# Substitutions in a minibinder against a Naegleria ADF-H domain

A methionine stands out at this site on an ADF-H domain-containing protein from Naegleria, offering a flexible, nonpolar side chain on a helical surface otherwise rich in alanines and lysines. The binder has 85 residues and meets that surface with two helices.

Target sequence: MASIAQEVENAWESLKSDSIKWFTFIPEKTEIVKDAEGNGDWSEFLSNFGPTDVKFGIFRAVAVDDDSRRTKYILVAWTGPQCNAMKRSKVAANKTAVTQKFAIHVDVQASDVDLLSQEEIIAKLNSSTGAHKPKSYEF

Starting binder: SLRKYLEAQIKEYNKQIEPIVKKILKLSKVNQDLSDLMASAEFKNDKKIQKAYKKIYAANDKEIAKLQKIVLALEDKVDELEAQL

All structures and binding outcomes here are computed, not measured. Each trial makes substitutions in the working design, the best binder up to that point, and is compared with it.

## 1. Asp61Glu and Leu72Ala

When Asp61Glu and Leu72Ala are modeled, the complex is destabilized. On the binder's second helix, Glu61 keeps the hydrogen bond to target Thr96, but Ala72 only grazes target Lys29, against which leucine rested. Binder Asp36 also loses its salt bridge to target Lys124. These losses may explain the decline, and both substitutions are dropped.

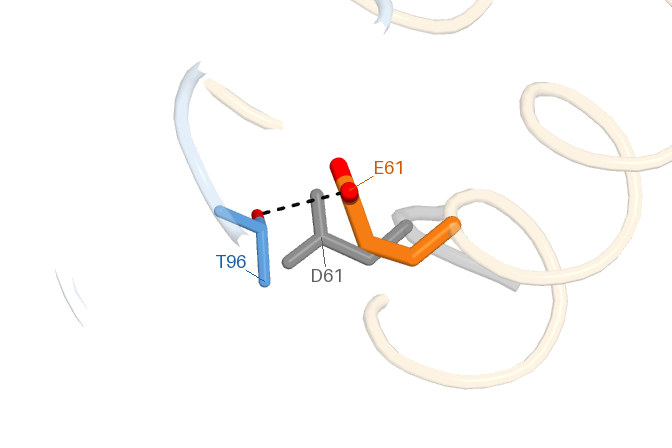
Asp61Glu beside target Thr96, with the old side chain gray, the new one orange and target residues blue. Here and below, any dashes link polar atoms that lie close in one sampled model; some don't hold up in repeat predictions, and the text doesn't count them.

## 2. Tyr57Pro and Val71Ile

The Tyr57Pro and Val71Ile variant's engagement with the target likely fades sharply. Ile71 touches target Met86 as valine did, and position 57 loses only a faint contact with target Lys95. The contacts do not explain so large a drop, though proline, which lacks a backbone amide hydrogen, may disrupt the second helix.

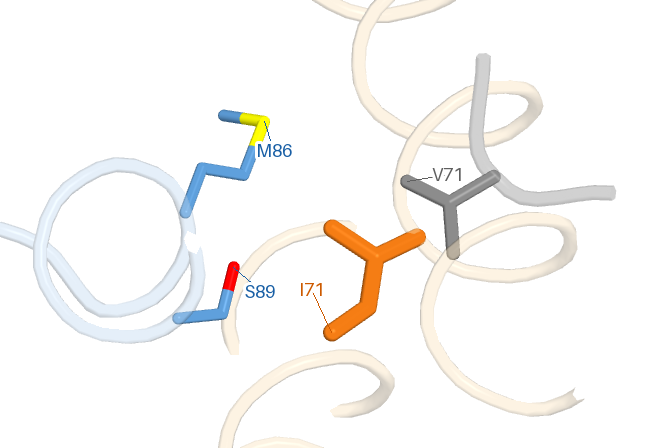
Val71Ile with target Met86 and Ser89.

## 3. Asp61Leu and Glu75Tyr

On this prediction, Asp61Leu and Glu75Tyr would make binding much weaker. The variant cannot be placed reliably on the target. Leucine cannot reproduce the hydrogen bond from Asp61 to target Thr96, and tyrosine lacks the charge that paired Glu75 with target Lys90. Either loss could contribute.

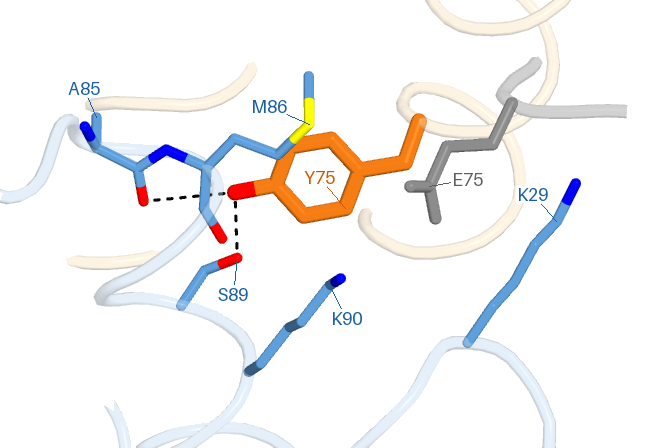
Glu75Tyr with target Lys29, Ala85, Met86, Ser89 and Lys90.

## 4. Val21Ala and Leu72Phe

The complex formed with Val21Ala and Leu72Phe is likely looser than with the working design. On the first helix, Ala21 retains target Ala85 and Met86 but no longer reaches Ser89. Phe72 lies against target Lys29 and Met1, while binder Val71 and Glu75 leave Met86. Thinner coverage of the methionine may be the cost.

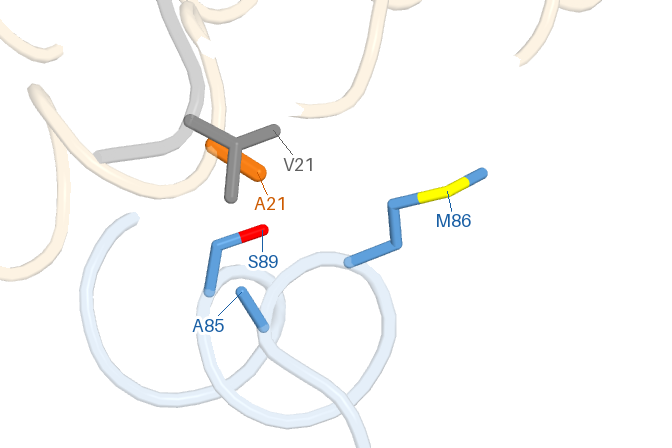
Val21Ala with target Ala85, Met86 and Ser89.

## 5. Val21Ile and Glu75Tyr

In the Val21Ile and Glu75Tyr variant, predicted binding is far weaker. Ile21 keeps only target Ala85, and Tyr75 touches target Met86 without the salt bridge to Lys90. Binder Asp79 also loses its salt bridge to target Lys29. New hydrogen bonds elsewhere apparently do not offset this lost packing and charge pairing.

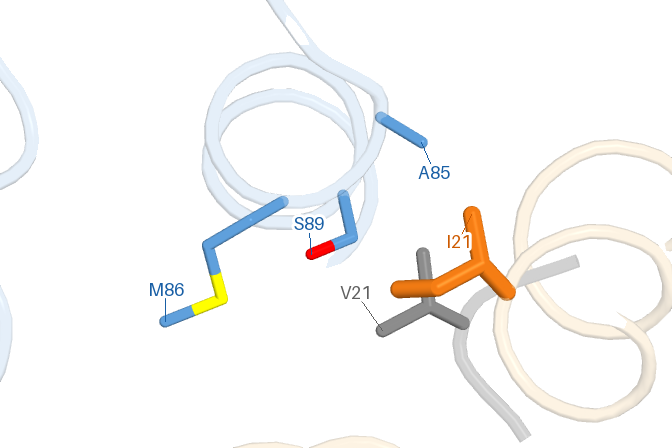
Val21Ile with target Ala85, Met86 and Ser89.

## 6. Leu25Ala and Asp76Asn

Consider Leu25Ala and Asp76Asn, which together are predicted to worsen binding. Leu25, on the first helix, rests against target Ala85, Arg88 and Ser89, whereas alanine makes no lasting contact. Asn76 replaces a salt bridge to target Lys29 with a hydrogen bond. Both the vacated space and the lost charge are plausible causes.

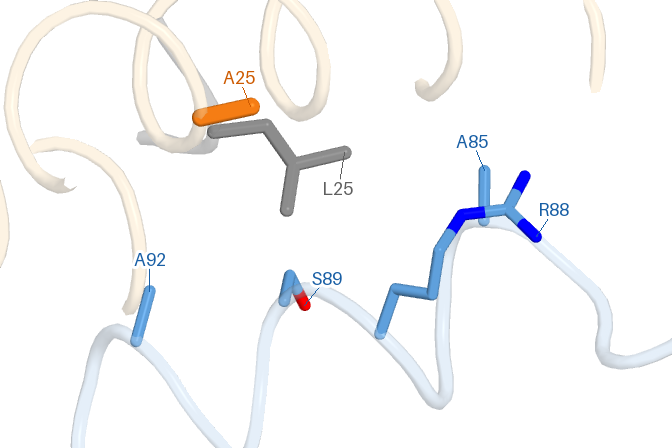
Leu25Ala with target Ala85, Arg88, Ser89 and Ala92.

## 7. Tyr57Phe and Glu75Arg

When Tyr57Phe and Glu75Arg are modeled, the complex is severely destabilized. No dependable binding arrangement emerges. Position 57 loses only a hydroxyl at the interface's edge, while Arg75 puts a positive charge where glutamate lay by target Lys29 and Lys90. Repulsion is the likelier explanation.

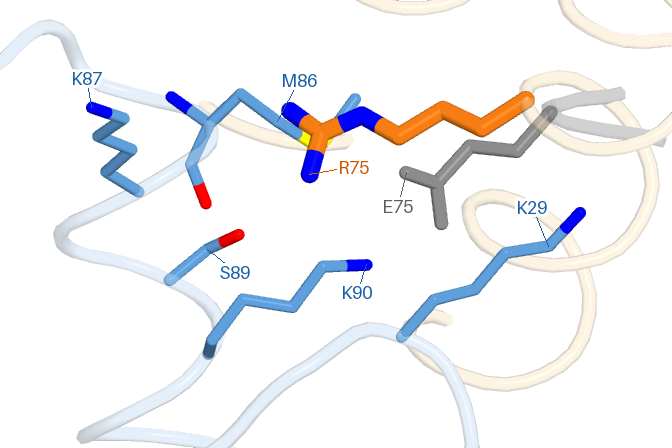
Glu75Arg, with the variant laid onto the earlier design's pose, near target Lys29, Met86, Lys87, Ser89 and Lys90.

## 8. Val21Ala and Ser28Asp

The Val21Ala and Ser28Asp variant's engagement with the target likely intensifies. Serine 28, on the binder's first helix, only brushed the target. Aspartate lies against target Ala92, forms a salt bridge with Lys95 and hydrogen-bonds to Gln109. Ala21 keeps target Ala85 and Met86, and binder Asn14 and Lys22 now join that patch.

Val21Ala also appeared in the weaker variant of trial 4, which points toward Asp28 without isolating it. Both substitutions enter the working design.

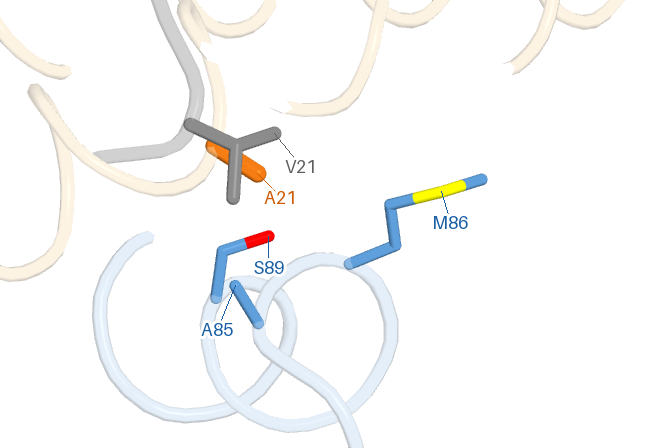
Val21Ala with target Ala85, Met86 and Ser89.

## 9. Asp61Glu and Glu75Asn

On this prediction, Asp61Glu and Glu75Asn would make binding much weaker. The binder shifts, Glu61 loses hold of target Thr96, and Ala21 leaves target Ala85 and Met86. Asn75 reaches target Met86 and hydrogen-bonds to Ser89, but the salt bridge to Lys90 is gone. That charge pair may help hold the helices in register.

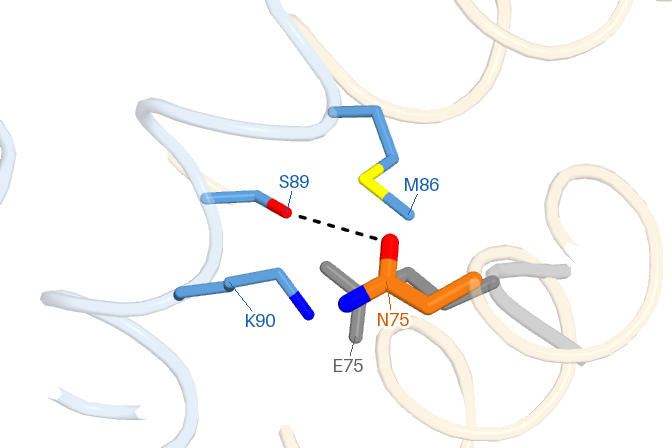
Glu75Asn, with the old binder laid onto the new pose, near target Met86, Ser89 and Lys90.

## 10. Leu25Thr and Gln32Glu

The complex formed with Leu25Thr and Gln32Glu is likely looser than with the working design. Glu32 trades contact with target Gln109 for a salt bridge to Lys95, but the shorter, more polar Thr25 only skims target Arg88, Ser89 and Ala92. As with alanine, position 25 seems underfilled.

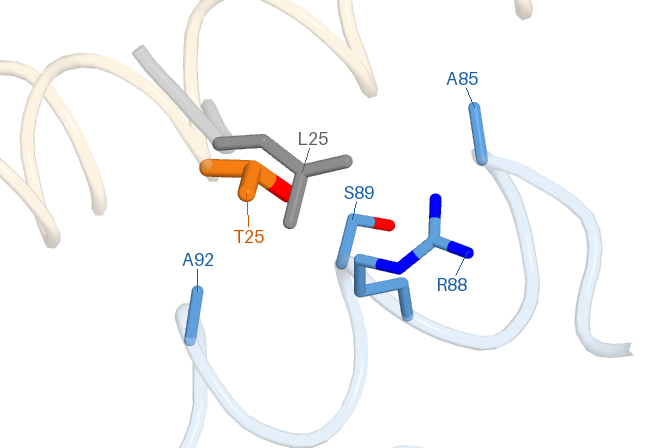
Leu25Thr with target Ala85, Arg88, Ser89 and Ala92.

## 11. Leu72Met and Glu75Arg

In the Leu72Met and Glu75Arg variant, predicted binding is far weaker. Its position on the target is uncertain. Methionine preserves the nonpolar character that leucine presented to target Lys29, so suspicion falls again on reversing the charge opposite target Lys90.

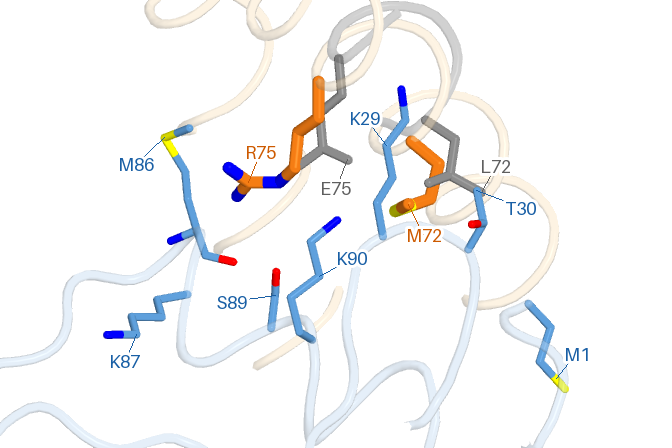
Leu72Met and Glu75Arg, with the variant laid onto the earlier design's pose, near target Met1, Lys29, Met86, Ser89 and Lys90.

## 12. Asp28Ile and Asp79Trp

Consider Asp28Ile and Asp79Trp, which are predicted to worsen binding greatly. The model settles on no trustworthy placement. Asp28 paired with target Lys95 and Asp79 with target Lys29, and their hydrophobic replacements can supply neither charge pairing nor comparable polar contacts. Their separate effects are unresolved.

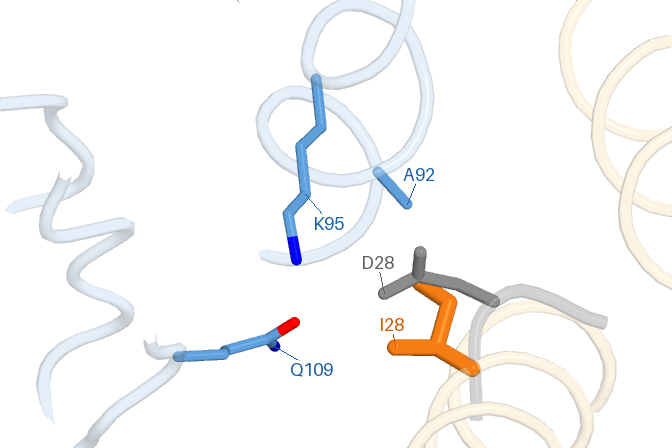
Asp28Ile with target Ala92, Lys95 and Gln109.

## 13. Ala21Ser and Gln68Asn

When Ala21Ser and Gln68Asn are modeled, the complex is essentially unaffected. Ser21 keeps target Ala85 and Met86 and adds a hydrogen bond to Ser89, while Asn68 touches target Ala93 as glutamine did. These modest changes appear tolerated, but neither is adopted.

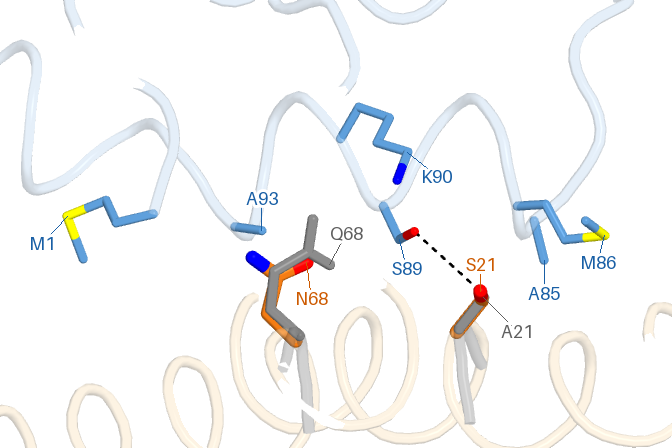
Ala21Ser and Gln68Asn with target Met1, Ala85, Met86, Ser89, Lys90 and Ala93.

## 14. Leu25Ile and Tyr57His

The Leu25Ile and Tyr57His variant's engagement with the target likely intensifies. Ile25 covers target Ala85, Arg88 and Ser89 as leucine did, and His57 makes only glancing contact with target Thr96. Nearby, binder Ile24 gains target Ala92 and Ala93, and binder Gln32 hydrogen-bonds to target Lys95, although contacts with Gln109 are lost.

The first helix may sit more snugly, but neither substitution can be credited alone. Both enter the working design.

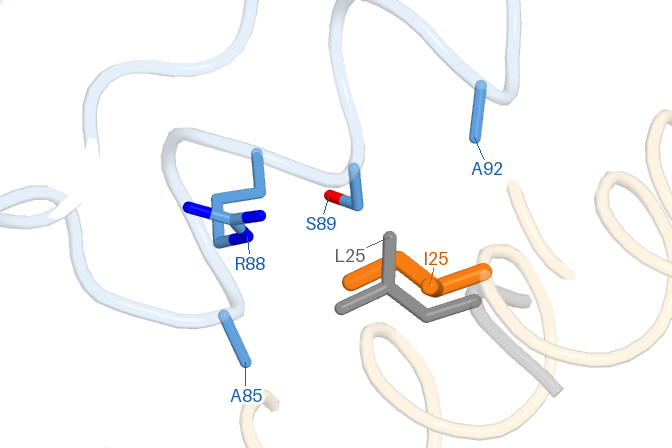
Leu25Ile with target Ala85, Arg88, Ser89 and Ala92.

## 15. Lys22Glu and Asp28Asn

On this prediction, Lys22Glu and Asp28Asn would leave binding about the same. Glu22 keeps target Ala85 and gains a salt bridge to Arg88. Asn28 stays against target Ala92 but exchanges the Lys95 salt bridge for a hydrogen bond to Gln109. Gains and losses may cancel, and the working design stands.

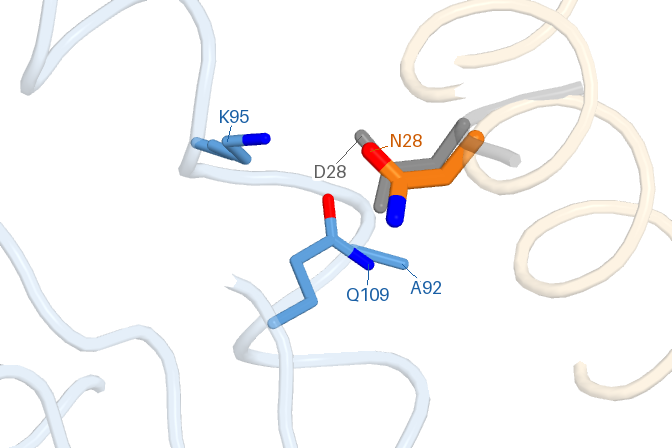
Asp28Asn with target Ala92, Lys95 and Gln109.

## 16. Lys44Arg and Gln68Phe

The complex formed with Lys44Arg and Gln68Phe is likely about as tight as with the working design. In the binder's loop, Arg44 preserves the hydrogen bond to the backbone of target Ser128. Phe68 adds target Lys90 to the existing Ala93 contact, but binder Asn14 and Ala21 leave target Met86. Packing seems merely redistributed, and neither substitution is kept.

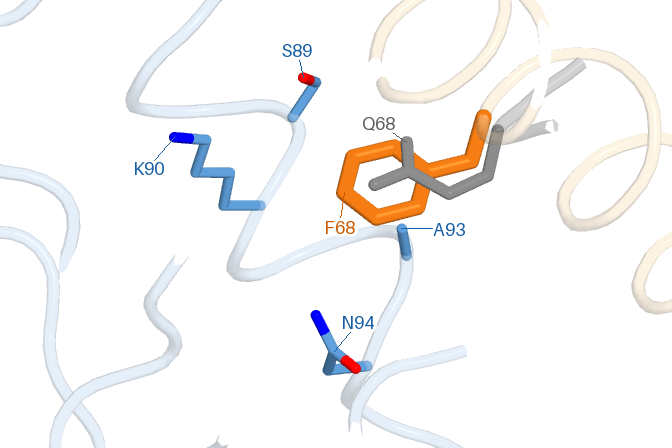
Gln68Phe with target Ser89, Lys90, Ala93 and Asn94.

## 17. Ala21Leu and Lys22Arg

In the Ala21Leu and Lys22Arg variant, predicted binding is weaker. Leu21 still touches target Ala85 and Met86, but Arg22 loses Ala85, and binder Ile24 leaves target Ala92 and Ala93. The bulkier leucine may prop the first helix away from the surface.

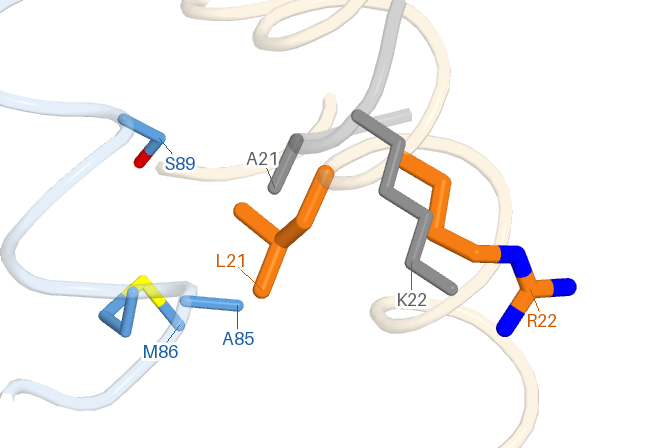
Ala21Leu and Lys22Arg with target Ala85, Met86 and Ser89.

## What the predictions favor

The best design comes from trial 14 and carries Val21Ala, Leu25Ile, Ser28Asp and Tyr57His. It is predicted to bind better than the starting binder, with a confidently modeled interface.

Final binder: SLRKYLEAQIKEYNKQIEPIAKKIIKLDKVNQDLSDLMASAEFKNDKKIQKAYKKIHAANDKEIAKLQKIVLALEDKVDELEAQL

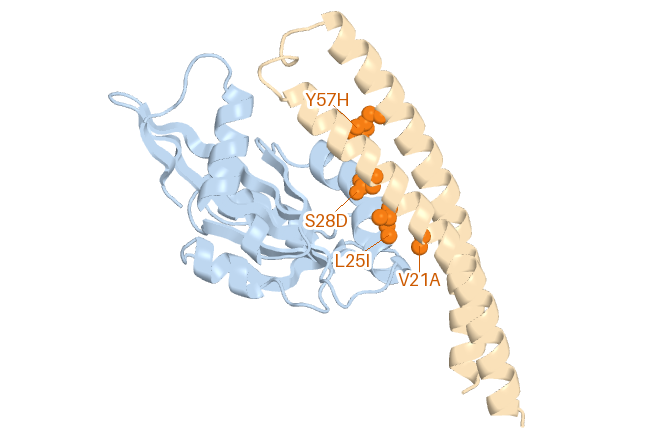
The final complex, with the target pale blue, the binder pale orange and side chains that differ from the start as orange spheres.

Because substitutions come in pairs, preferences at single positions are inferences. On the binder's first helix, the predictions favor close packing along the target from Ala85 to Ala93: a small residue at 21 against Met86, isoleucine or leucine at 25, and Ile24 beside them. Position 28 suits a short polar side chain facing target Lys95 and Gln109, with aspartate in the best design and asparagine tolerated alongside Glu22.

On the second helix, the predictions favor acidic residues facing the target's lysines: Glu75 for Lys90, and Asp76 and Asp79 for Lys29. Glu75 is the clearest case, since every variant replacing it fares far worse. Binder Leu72 against target Lys29 and Asp61 against target Thr96 are also worth retaining, whereas position 68 accepts varied side chains.

The predictions argue against a neutral or positive residue at 75, a short one at 25, a bulky one at 21, proline within the second helix, and hydrophobic replacements for the acids that meet the target's lysines.